# Refining a Three-Helix Contact Surface on a DUF3788 Domain, One Substitution at a Time

The target is a DUF3788 domain-containing protein from a bacterium of division WOR-3; the chain used here may be only one domain of it. The binder is a minibinder of 90 residues. Every structure and every outcome below was computed, not measured, so any of the predicted effects on binding could be mistaken.

Target sequence: MLKKNKYQRLLDGETKPSERSILVAIGTRGTKLWKQLRAFLKVNYDFKPELHFYGIKYGWCFKYTRKNKTLCVLFPETKAFTVLVVLGKKEVAQFEEKRLSFNEDTRRLFKTAYQYHDGKWLYKRVVNNSDVKDVIALIKMKRRQKGRKVS

Starting binder sequence: QQEQQQQQQLQQIAEEADEDFDASDFSLALMMALFALGFDPDDEVDRKQLAYAMKKASDASDAKGANLAERRQTYASFFRKLIRKKLKQQ

This is the structural model for those sequences.
Amino acid sequence: MLKKNKYQRLLDGETKPSERSILVAIGTRGTKLWKQLRAFLKVNYDFKPELHFYGIKYGWCFKYTRKNKTLCVLFPETKAFTVLVVLGKKEVAQFEEKRLSFNEDTRRLFKTAYQYHDGKWLYKRVVNNSDVKDVIALIKMKRRQKGRKVS
Amino acid sequence: QQEQQQQQQLQQIAEEADEDFDASDFSLALMMALFALGFDPDDEVDRKQLAYAMKKASDASDAKGANLAERRQTYASFFRKLIRKKLKQQ
């Protein structure tokens, strides 16, 4: 099913996409999942998204940063979106302990993902509720949530 | 006012305590800048150059016992050299 829909990133660096055009691109189902993830990030992390063009392979991306730390990167695509989470050694070990709690696509991604010296780079495409749950789990593994929001 | 200062200090401590040194933070930011400048993570030559620069920056930082700020500068130095080499080849 998914392989019939080309997941085209927003590759025109001359045209900064509006929020509306992003939601139109990712589609109705994608919009629901996108909003769910971004609401989770806003509530649970003190990282701000910035929209920039990152070249002809990545296209326009939202990079969630605080100071010099990066939580994740969101890639709008046609009919979906992808989330990049980079796992260090500690998080790789945690994933192995909780492997069966992740869906099959996420387990396959982890097995095949490129391992740089500084981390394993997981580009997780999100097309359903199970995918967004897995992405949230990966993000929680990468960084502990902020529990204190008041007083 | 004292309560607010304590909250700011506790937040800083929590952020620092939550922060293992994670070289991927420096690598990710710099690599995305390189991708914006035309490096291709799917090109084998570019990927090997990126991986090499990342490892060299890590090794150099470790060798001098670099603190966080020095690690950022070391990573930036190696990646800037990589950018200059790439632009010369064009």
């Amino acid at each position: 099913m998914l392989k019939k829909n080309k997941y085209q990133r927003l590759l025109d660096g001359e045209t900064k996409p509006s929020e509306r055009s992003i939601l139109v691109a990712i589609g109705t189902r994608g919009t629901k999942l996108w909003k769910q993830l971004r609401a989770f990030l806003k509530v649970n992390y003190d990282f701000k998204p910035e929209l920039h063009f990152y070249g002809i392979k990545y296209g326009w991306c939202f990079k969630y940063t605080r100071k010099n730390k990066t939580l994740c990167v969101l890639f709008p695509e046609t009919k979906a979106f992808t989330v990049l989470v980079v796992l260090g050694k500690k998080e790789v070990a945690q994933f192995e302990e909780k492997r069966l709690s992740f869906n099959e696509d996420t387990r396959r991604l982890f097995k095949t993902a490129y391992q740089y010296h500084d981390g394993k780079w997981l580009y997780k495409r999100v097309v359903n509720n199970s995918d967004v749950k897995d992405v949230i789990a990966l993000i929680k593994m990468k960084r502990r949530q902020k529990g204190r929001k008041v007083s | 006012q004292q309560e607010q200062q304590q909250q700011q200090q506790l937040q800083q401590i929590a952020e620092e305590a939550d922060e293992d040194f994670d070289a991927s933070d420096f690598s990710l930011a710099l690599m995305m800048a390189l991708f914006a400048l035309g490096f291709d993570p799917d090109d084998e030559v570019d990927r090997k150059q990126l991986a090499y620069a990342m490892k060299k920056a890590s090794d150099a930082s470790d060798a001098k016992g670099a603190n966080l700020a020095e690690r950022r500068q070391t990573y930036a130095s190696f990646f800037r050299k990589l950018i200059r080499k790439k632009l010369k080849q064009q």

The target site poses a mixed chemical problem. Its middle is rich in aromatic and nonpolar side chains, including Y54, Y58, V73, V86, Y116 and W121. Such a surface offers a binder a place to bury greasy groups, but each tyrosine also carries a hydroxyl that can hydrogen bond. Around it lie many positive charges: K57, K63, K69, K142 and R143. Two acidic residues, E91 and D118, interrupt that positive character. A side chain that suits one part of the site may therefore be a poor match a short distance away.

In the starting model, the binder met this surface mostly with its second and third helices. On helix 2, L28, M31, M32 and F35 lay against the aromatic region, while D25 formed a salt bridge with R143. In the loop that follows, D40 and D42 paired with K57. On helix 3, R47, A51 and M54 gathered around Y116. D22, in the loop before helix 2, sat close to E91, an unfavorable pairing of like charges.

Each trial made a substitution in the reference, meaning the best design so far, and compared the two by predicted binding. A substitution was carried forward only if its design ranked better.

## Trial 1: Q9K

Q9 lies on helix 1 of the binder, and in the starting design it had no steady contact with the target. The substitution replaced a neutral amide with a positively charged lysine.

The new design ranked about level with the reference, which stayed unchanged. K9 made no steady target contact either. Elsewhere, the binder's M54 no longer packed against H117. The likeliest reason for the flat result is that the new charge had no target partner within reach.

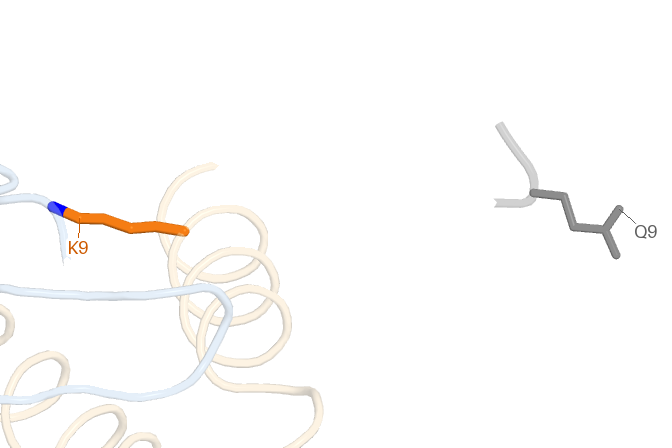
Close-up of Q9K, with the old side chain in gray, the new one in orange and the old binder laid onto the new pose; no target residue (blue) is close enough to be drawn. Dashes in these pictures mark polar contacts in a single prediction; the description keeps to bonds found in a majority of the models.

## Trial 2: E19Q

E19 sits in the loop after helix 1 and had no steady contact with the target. Glutamine is similar in size to glutamate but lacks its negative charge.

The predicted ranking was essentially the same, and the starting design remained the reference. Q19 was as detached from the target as E19 had been. Removing a charge that touched nothing probably left little to change at the interface.

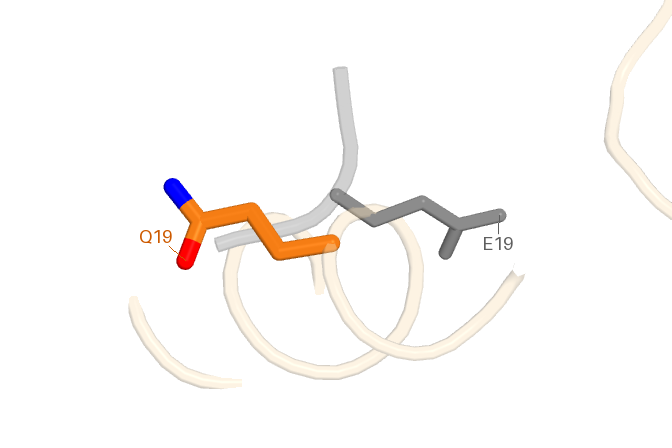
Close-up of E19Q, with the old binder laid onto the new pose; no target residue is close enough to be drawn.

## Trial 3: A51L

A51 is on helix 3, where its small methyl group packed against the target's Y116. Leucine is also nonpolar but considerably bulkier.

This design ranked worse, so alanine was kept. The model did not settle on a placement for L51 reliable enough to read contacts from, so the interface offers no direct explanation. One possibility is that the larger nonpolar side chain fitted poorly beside Y116.

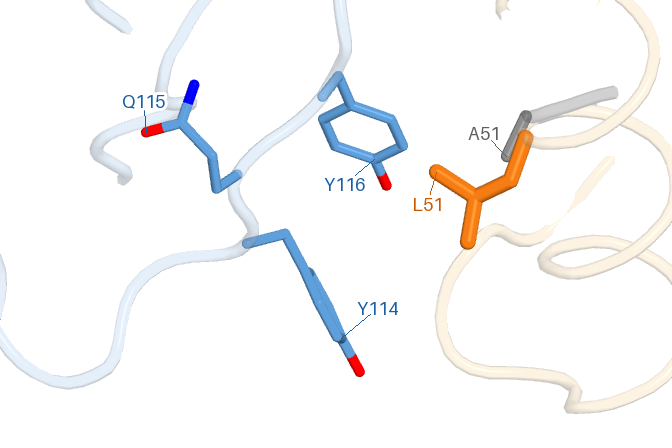
Close-up of A51L, with target residues Y114, Q115 and Y116.

## Trial 4: Q11E

Q11, on helix 1, had no steady contact with the target. The substitution gave this position a negative charge with little change in size.

The outcome was a near tie, and the reference did not change. E11 made no steady contact with the target. Although the site has many lysines, the new acid apparently lay too far from them to matter.

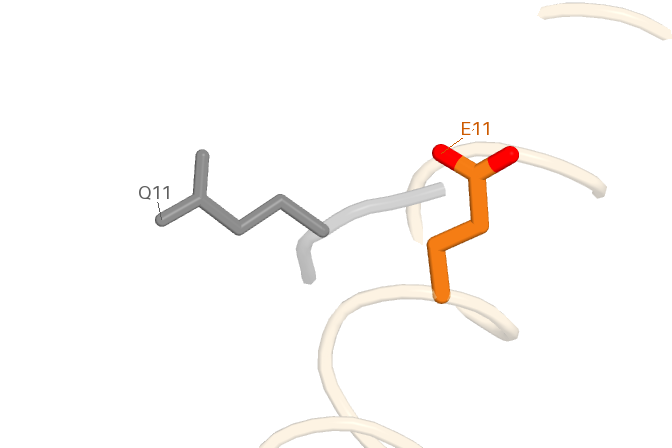
Close-up of Q11E, with the old binder laid onto the new pose; no target residue is close enough to be drawn.

## Trial 5: A51N

This trial returned to position 51 on helix 3, where A51 packed against Y116. Asparagine is larger than alanine, and its polar amide can hydrogen bond.

The design ranked better and became the new reference, carrying N51 forward. N51 kept the packing against Y116 and added a hydrogen bond to the backbone of the target's H117. That bond is a plausible source of the predicted gain, since neither alanine nor leucine has a side chain able to form it.

Other contacts shifted too. I13 gained a backbone hydrogen bond to N68, S27 packed against D118, and F35 reached W121. In exchange, S24 lost its packing on V86, and S58 lost its hydrogen bond to H117.

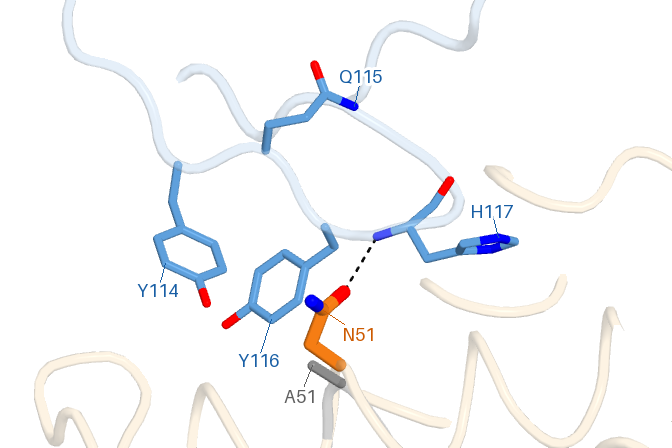
Close-up of A51N, with target residues Y114, Q115, Y116 and H117.

## Trial 6: L28Q

In the reference, now containing N51, L28 on helix 2 packed against the target's T70, V86 and W121. Glutamine replaced this nonpolar side chain with a polar one of similar reach.

The substitution ranked worse and was not carried forward. Q28 still packed against the same three target residues, though M32 lost its contact with Y58. Since the local contacts survived, the character of the side chain may matter more than their number: a polar amide is less suited than leucine to a largely nonpolar surface.

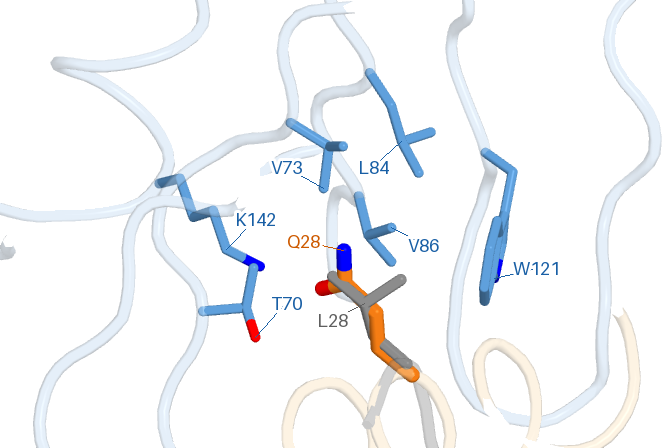
Close-up of L28Q in the reference carrying N51, with target residues T70, V73, L84, V86, W121 and K142.

## Trial 7: S24N

S24, near the start of helix 2, formed a hydrogen bond with the target's K142. Asparagine is longer and can also hydrogen bond.

No clear difference in rank emerged, and serine stayed in the reference. N24 kept the bond to K142 and added packing on V86 and D118, while I13 lost its backbone hydrogen bond to N68. The added contacts may have been offset by that loss, but the model does not settle the point.

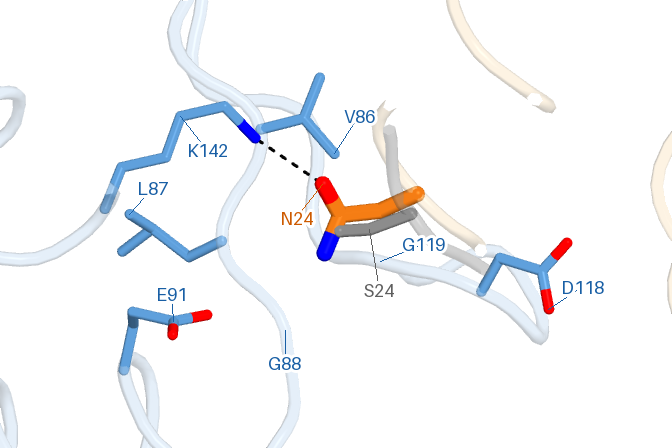
Close-up of S24N, with target residues V86, L87, G88, E91, D118, G119 and K142.

## Trial 8: E16Q

E16 is on helix 1. Its backbone, rather than its side chain, formed a hydrogen bond with the target's N68. The substitution removed the side chain's negative charge.

The two designs ranked about equally, leaving the reference as it was. Q16 had no steady target contact, and the nearby backbone bond from I13 to N68 disappeared as well. N51, meanwhile, packed against H117. The even result suggests that these backbone bonds at the edge of the interface contributed little to the predicted binding.

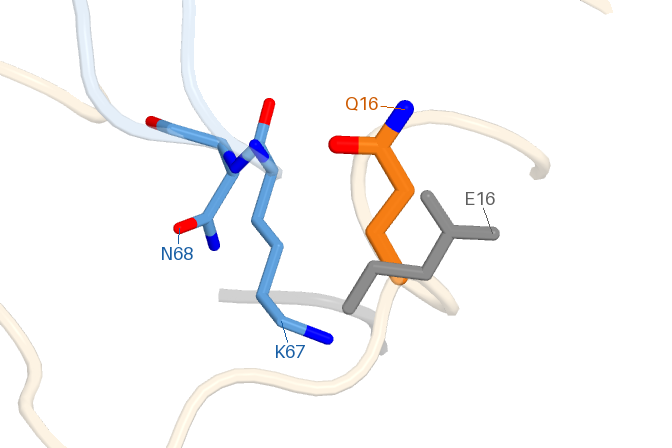
Close-up of E16Q, with target residues K67 and N68.

## Trial 9: D18E

D18, at the end of helix 1, packed against the target's K69. Glutamate keeps the negative charge but is longer.

Rank hardly moved, and D18 was retained. E18 lost the contact with K69, and I13 lost its backbone bond to N68. Elsewhere, S24 packed on V86, and D22 formed a salt bridge with K142 while also lying close to the like-charged E91. These mixed changes may have balanced out, though the contacts cannot prove it.

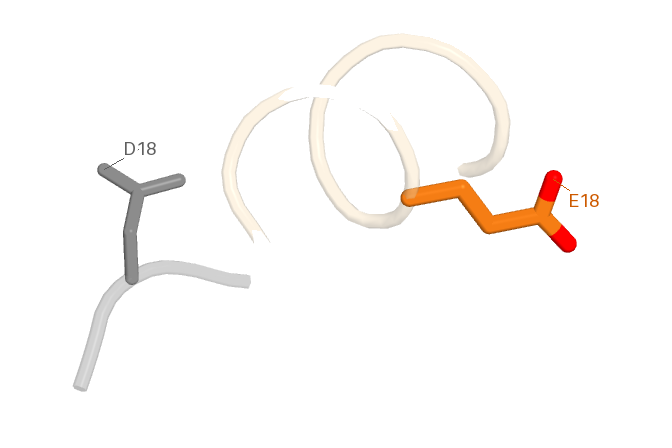
Close-up of D18E, with the old binder laid onto the new pose; no target residue is close enough to be drawn.

## Trial 10: S24K

S24 still held its hydrogen bond to the target's K142. Here lysine took its place, bringing a long side chain and a positive charge to a spot with both K142 and the acidic E91 nearby.

This design ranked better, and K24 joined N51 in the new reference. The lysine formed a salt bridge with E91 and packed against V86, G88, D118 and K142. Attraction to E91 probably outweighed the cost of placing one lysine near another. The gain came even though L28 lost its contact with V86 and Y75 its hydrogen bond to D118.

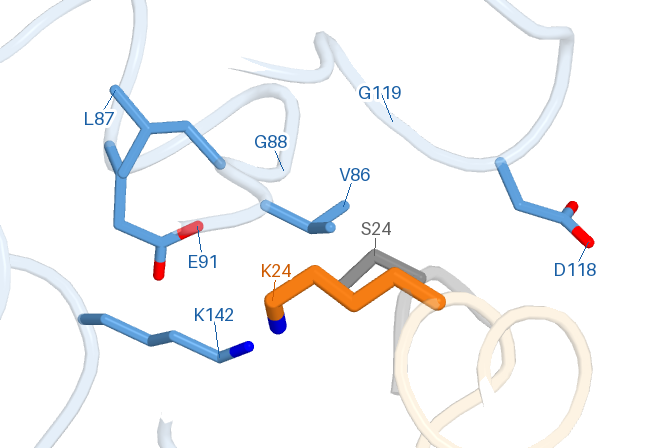
Close-up of S24K, with target residues V86, L87, G88, E91, D118, G119 and K142.

## Trial 11: L28Q

The substitution from trial 6 was repeated in the new reference, where K24 was now a neighbor on helix 2. L28 packed against the target's T70 and W121.

Again the design ranked worse, and leucine stayed. Q28 packed on T70, V86 and W121 and even formed a hydrogen bond with K142. However, K24 lost its packing on V86 and D118, and D25 lost its hydrogen bond to the backbone of T70. As before, a polar group appears to be a poor replacement for leucine here, even when it finds a polar partner.

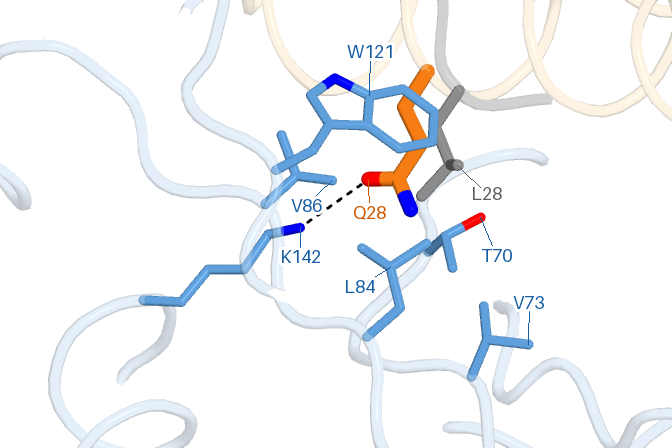
Close-up of L28Q in the reference carrying N51 and K24, with target residues T70, V73, L84, V86, W121 and K142.

## Trial 12: Q12S

Q12, on helix 1, made no steady contact with the target. Serine is smaller but still polar and uncharged.

The change was close to neutral in predicted rank, so the reference stood. S12 did not contact the target steadily, although L28 regained packing on V86. Shortening a side chain that was already out of contact probably had little direct effect.

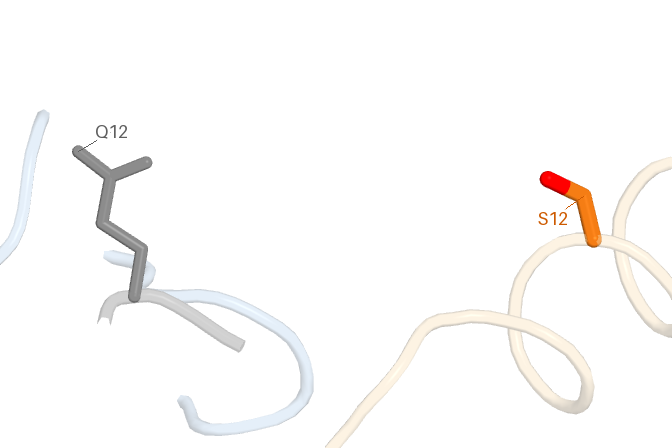
Close-up of Q12S, with the old binder laid onto the new pose; no target residue is close enough to be drawn.

## Trial 13: R72Q

R72, on helix 4, made only a marginal contact with the target's N68. Glutamine removed the positive charge and shortened the side chain.

Predicted binding was about the same, and arginine remained. Q72 touched N68 just as lightly, while L28 packed on V86. With no acidic target residue in contact, the arginine's charge was probably doing little here.

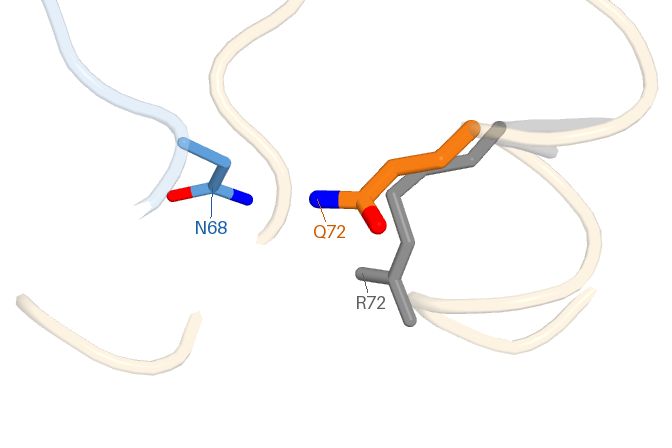
Close-up of R72Q, with target residue N68.

## Trial 14: K24T

K24 formed a salt bridge with the target's E91 and packed against V86, G88, D118 and K142. Threonine is shorter and uncharged, though its hydroxyl can hydrogen bond.

The design ranked far worse, and K24 was kept. T24 packed on V86 and D118 and formed a hydrogen bond with K142, but the salt bridge with E91 was gone. Losing that charge pairing is a likely part of the large predicted drop.

The surroundings changed as well. A23 no longer packed on D118, and D25 lost both its packing on T70 and its salt bridge with K142. S58 regained a hydrogen bond to H117.

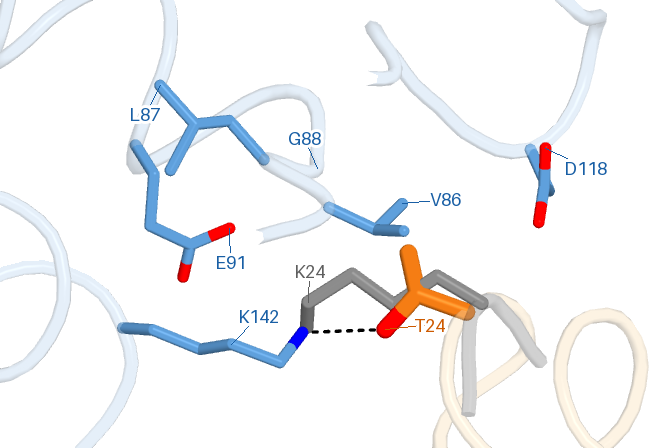
Close-up of K24T, with target residues V86, L87, G88, E91, D118 and K142.

## Trial 15: M32E

M32, in the middle of helix 2, packed against the target's Y54, Y58, K63 and V73. Glutamate brought a negative charge into this partly aromatic pocket, within range of a lysine.

The predicted result was far worse, and methionine stayed in place. E32 did form a salt bridge with K63 and packed on H52, but its packing on Y54, Y58 and V73 was lost. One salt bridge probably could not repay the cost of putting a charge where a nonpolar side chain had been buried.

Nearby, M31 lost Y116, F35 lost W121 and K24 lost D118. New contacts from L50 and the backbone of P41 to Y116, and from Y75 to D118, did not prevent the decline.

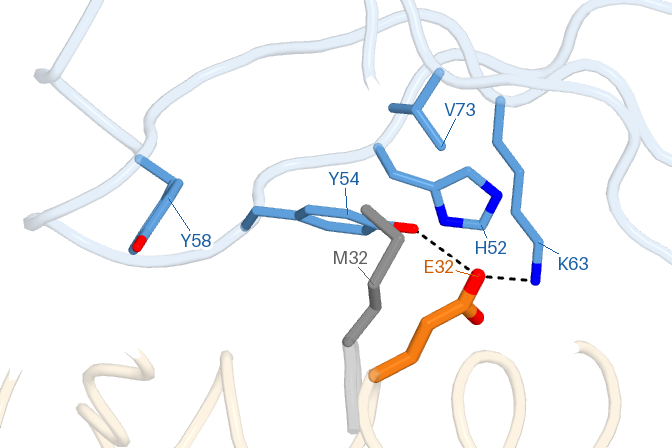
Close-up of M32E, with target residues H52, Y54, Y58, K63 and V73.

## Trial 16: P41Q

P41, in the loop between helices 2 and 3, packed against the target's K57 and Y58. Glutamine offered a longer, polar side chain beside several tyrosines.

Rank was about unchanged, so proline remained. Yet the new contacts were extensive: Q41 formed hydrogen bonds with Y58, Y116 and Y123, made a backbone hydrogen bond to Y58, and packed on Y116, W121 and Y123. M32 lost its contact with K63. The contacts alone do not explain why so many additions brought no predicted gain.

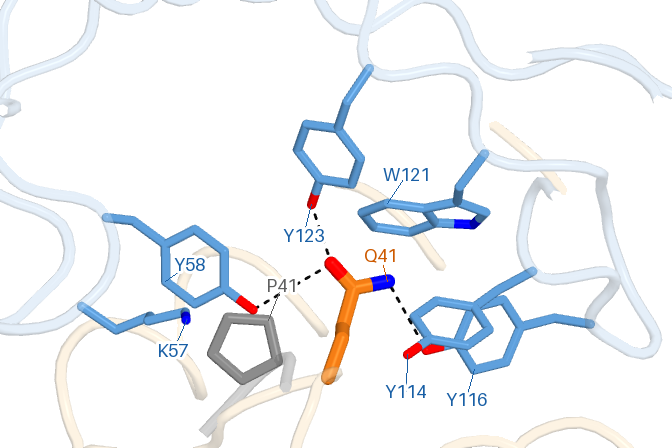
Close-up of P41Q, with target residues K57, Y58, Y114, Y116, W121 and Y123.

## Trial 17: F35M

F35, on helix 2, packed against two aromatic residues of the target, Y58 and W121. Methionine is also nonpolar, but it is flexible and has no aromatic ring.

This design ranked far worse, and the phenylalanine was retained. M35 kept Y58 but lost W121. The flat ring of phenylalanine is probably a better match for this aromatic surface than methionine's narrow chain.

K24 also lost its packing on G88 and D118, and D25 its hydrogen bond to the backbone of T70. The gains were packing of L28 on V86, a hydrogen bond from D40 to Y58, and a backbone hydrogen bond from P41 to Y116.

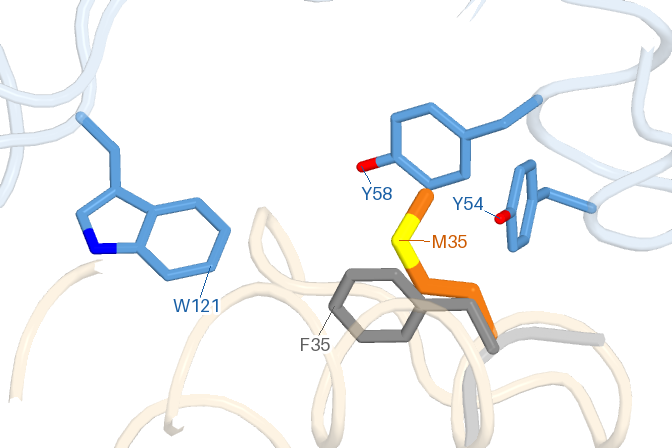
Close-up of F35M, with target residues Y54, Y58 and W121.

## Trial 18: S58A

S58, on helix 3, only grazed the target's H117 in the reference. Alanine removed its hydroxyl and, with it, the side chain's ability to hydrogen bond.

The designs were nearly indistinguishable in predicted rank, and serine stayed. A58 made the same faint contact with H117, while L28 packed on V86. Because S58 was not hydrogen bonded to the target in the reference, losing its hydroxyl probably cost little.

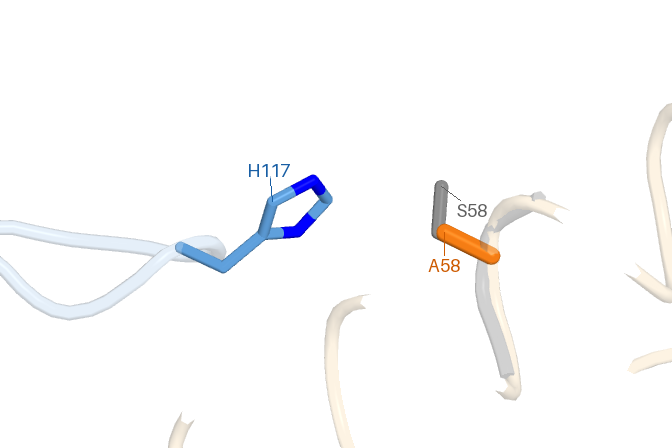
Close-up of S58A, with target residue H117.

## The final design

The best design carried two substitutions relative to the start, A51N and S24K. It was predicted to rank far better than the starting design, and its modelled interface was confident.

Final binder sequence: QQEQQQQQQLQQIAEEADEDFDAKDFSLALMMALFALGFDPDDEVDRKQLNYAMKKASDASDAKGANLAERRQTYASFFRKLIRKKLKQQ

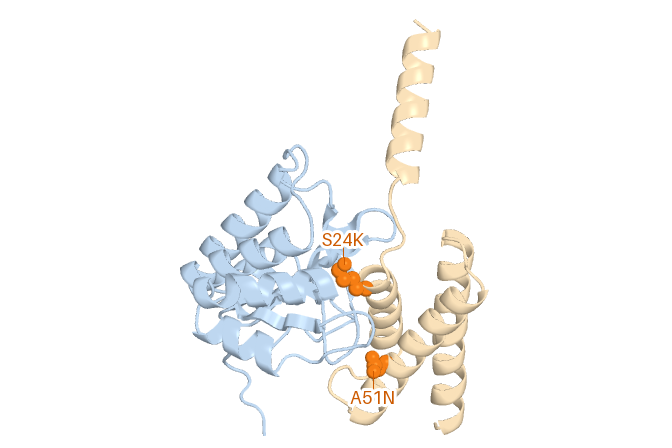
The whole final complex, with the target in pale blue, the binder in pale orange and the side chains that differ from the start shown as orange spheres.

## What this target wants from a binder

The predictions favor a nonpolar core on helix 2. Position 28 should be nonpolar: glutamine ranked worse in both references, even when it kept or gained contacts. Position 32 favors methionine over glutamate, despite a lysine within reach. Position 35 favors phenylalanine, which faces Y58 and W121; methionine was not an adequate substitute.

Around that core, polar groups need specific partners. At position 24, lysine suits the acidic E91. Serine and asparagine ranked about alike before lysine was introduced, and replacing the lysine with threonine was predicted to be very costly. At position 51, asparagine can pack on Y116 and hydrogen bond to the backbone of H117, whereas alanine lacks the bond and leucine ranked worse.

The final model also pairs D25 with K142 and R143, and D40 with K57. Acidic side chains make chemical sense there, but neither position was tested. The helix 1 positions tried, along with 19, 41, 58 and 72, tolerated their substitutions without a clear predicted change, so they offer freedom more than leverage.

The main things to avoid are polar or charged side chains in the nonpolar core, and the loss of the positive charge facing E91. A longer list of contacts is not a reliable guide by itself: Q41 gained many without a predicted benefit, and Q28 kept its packing yet ranked worse.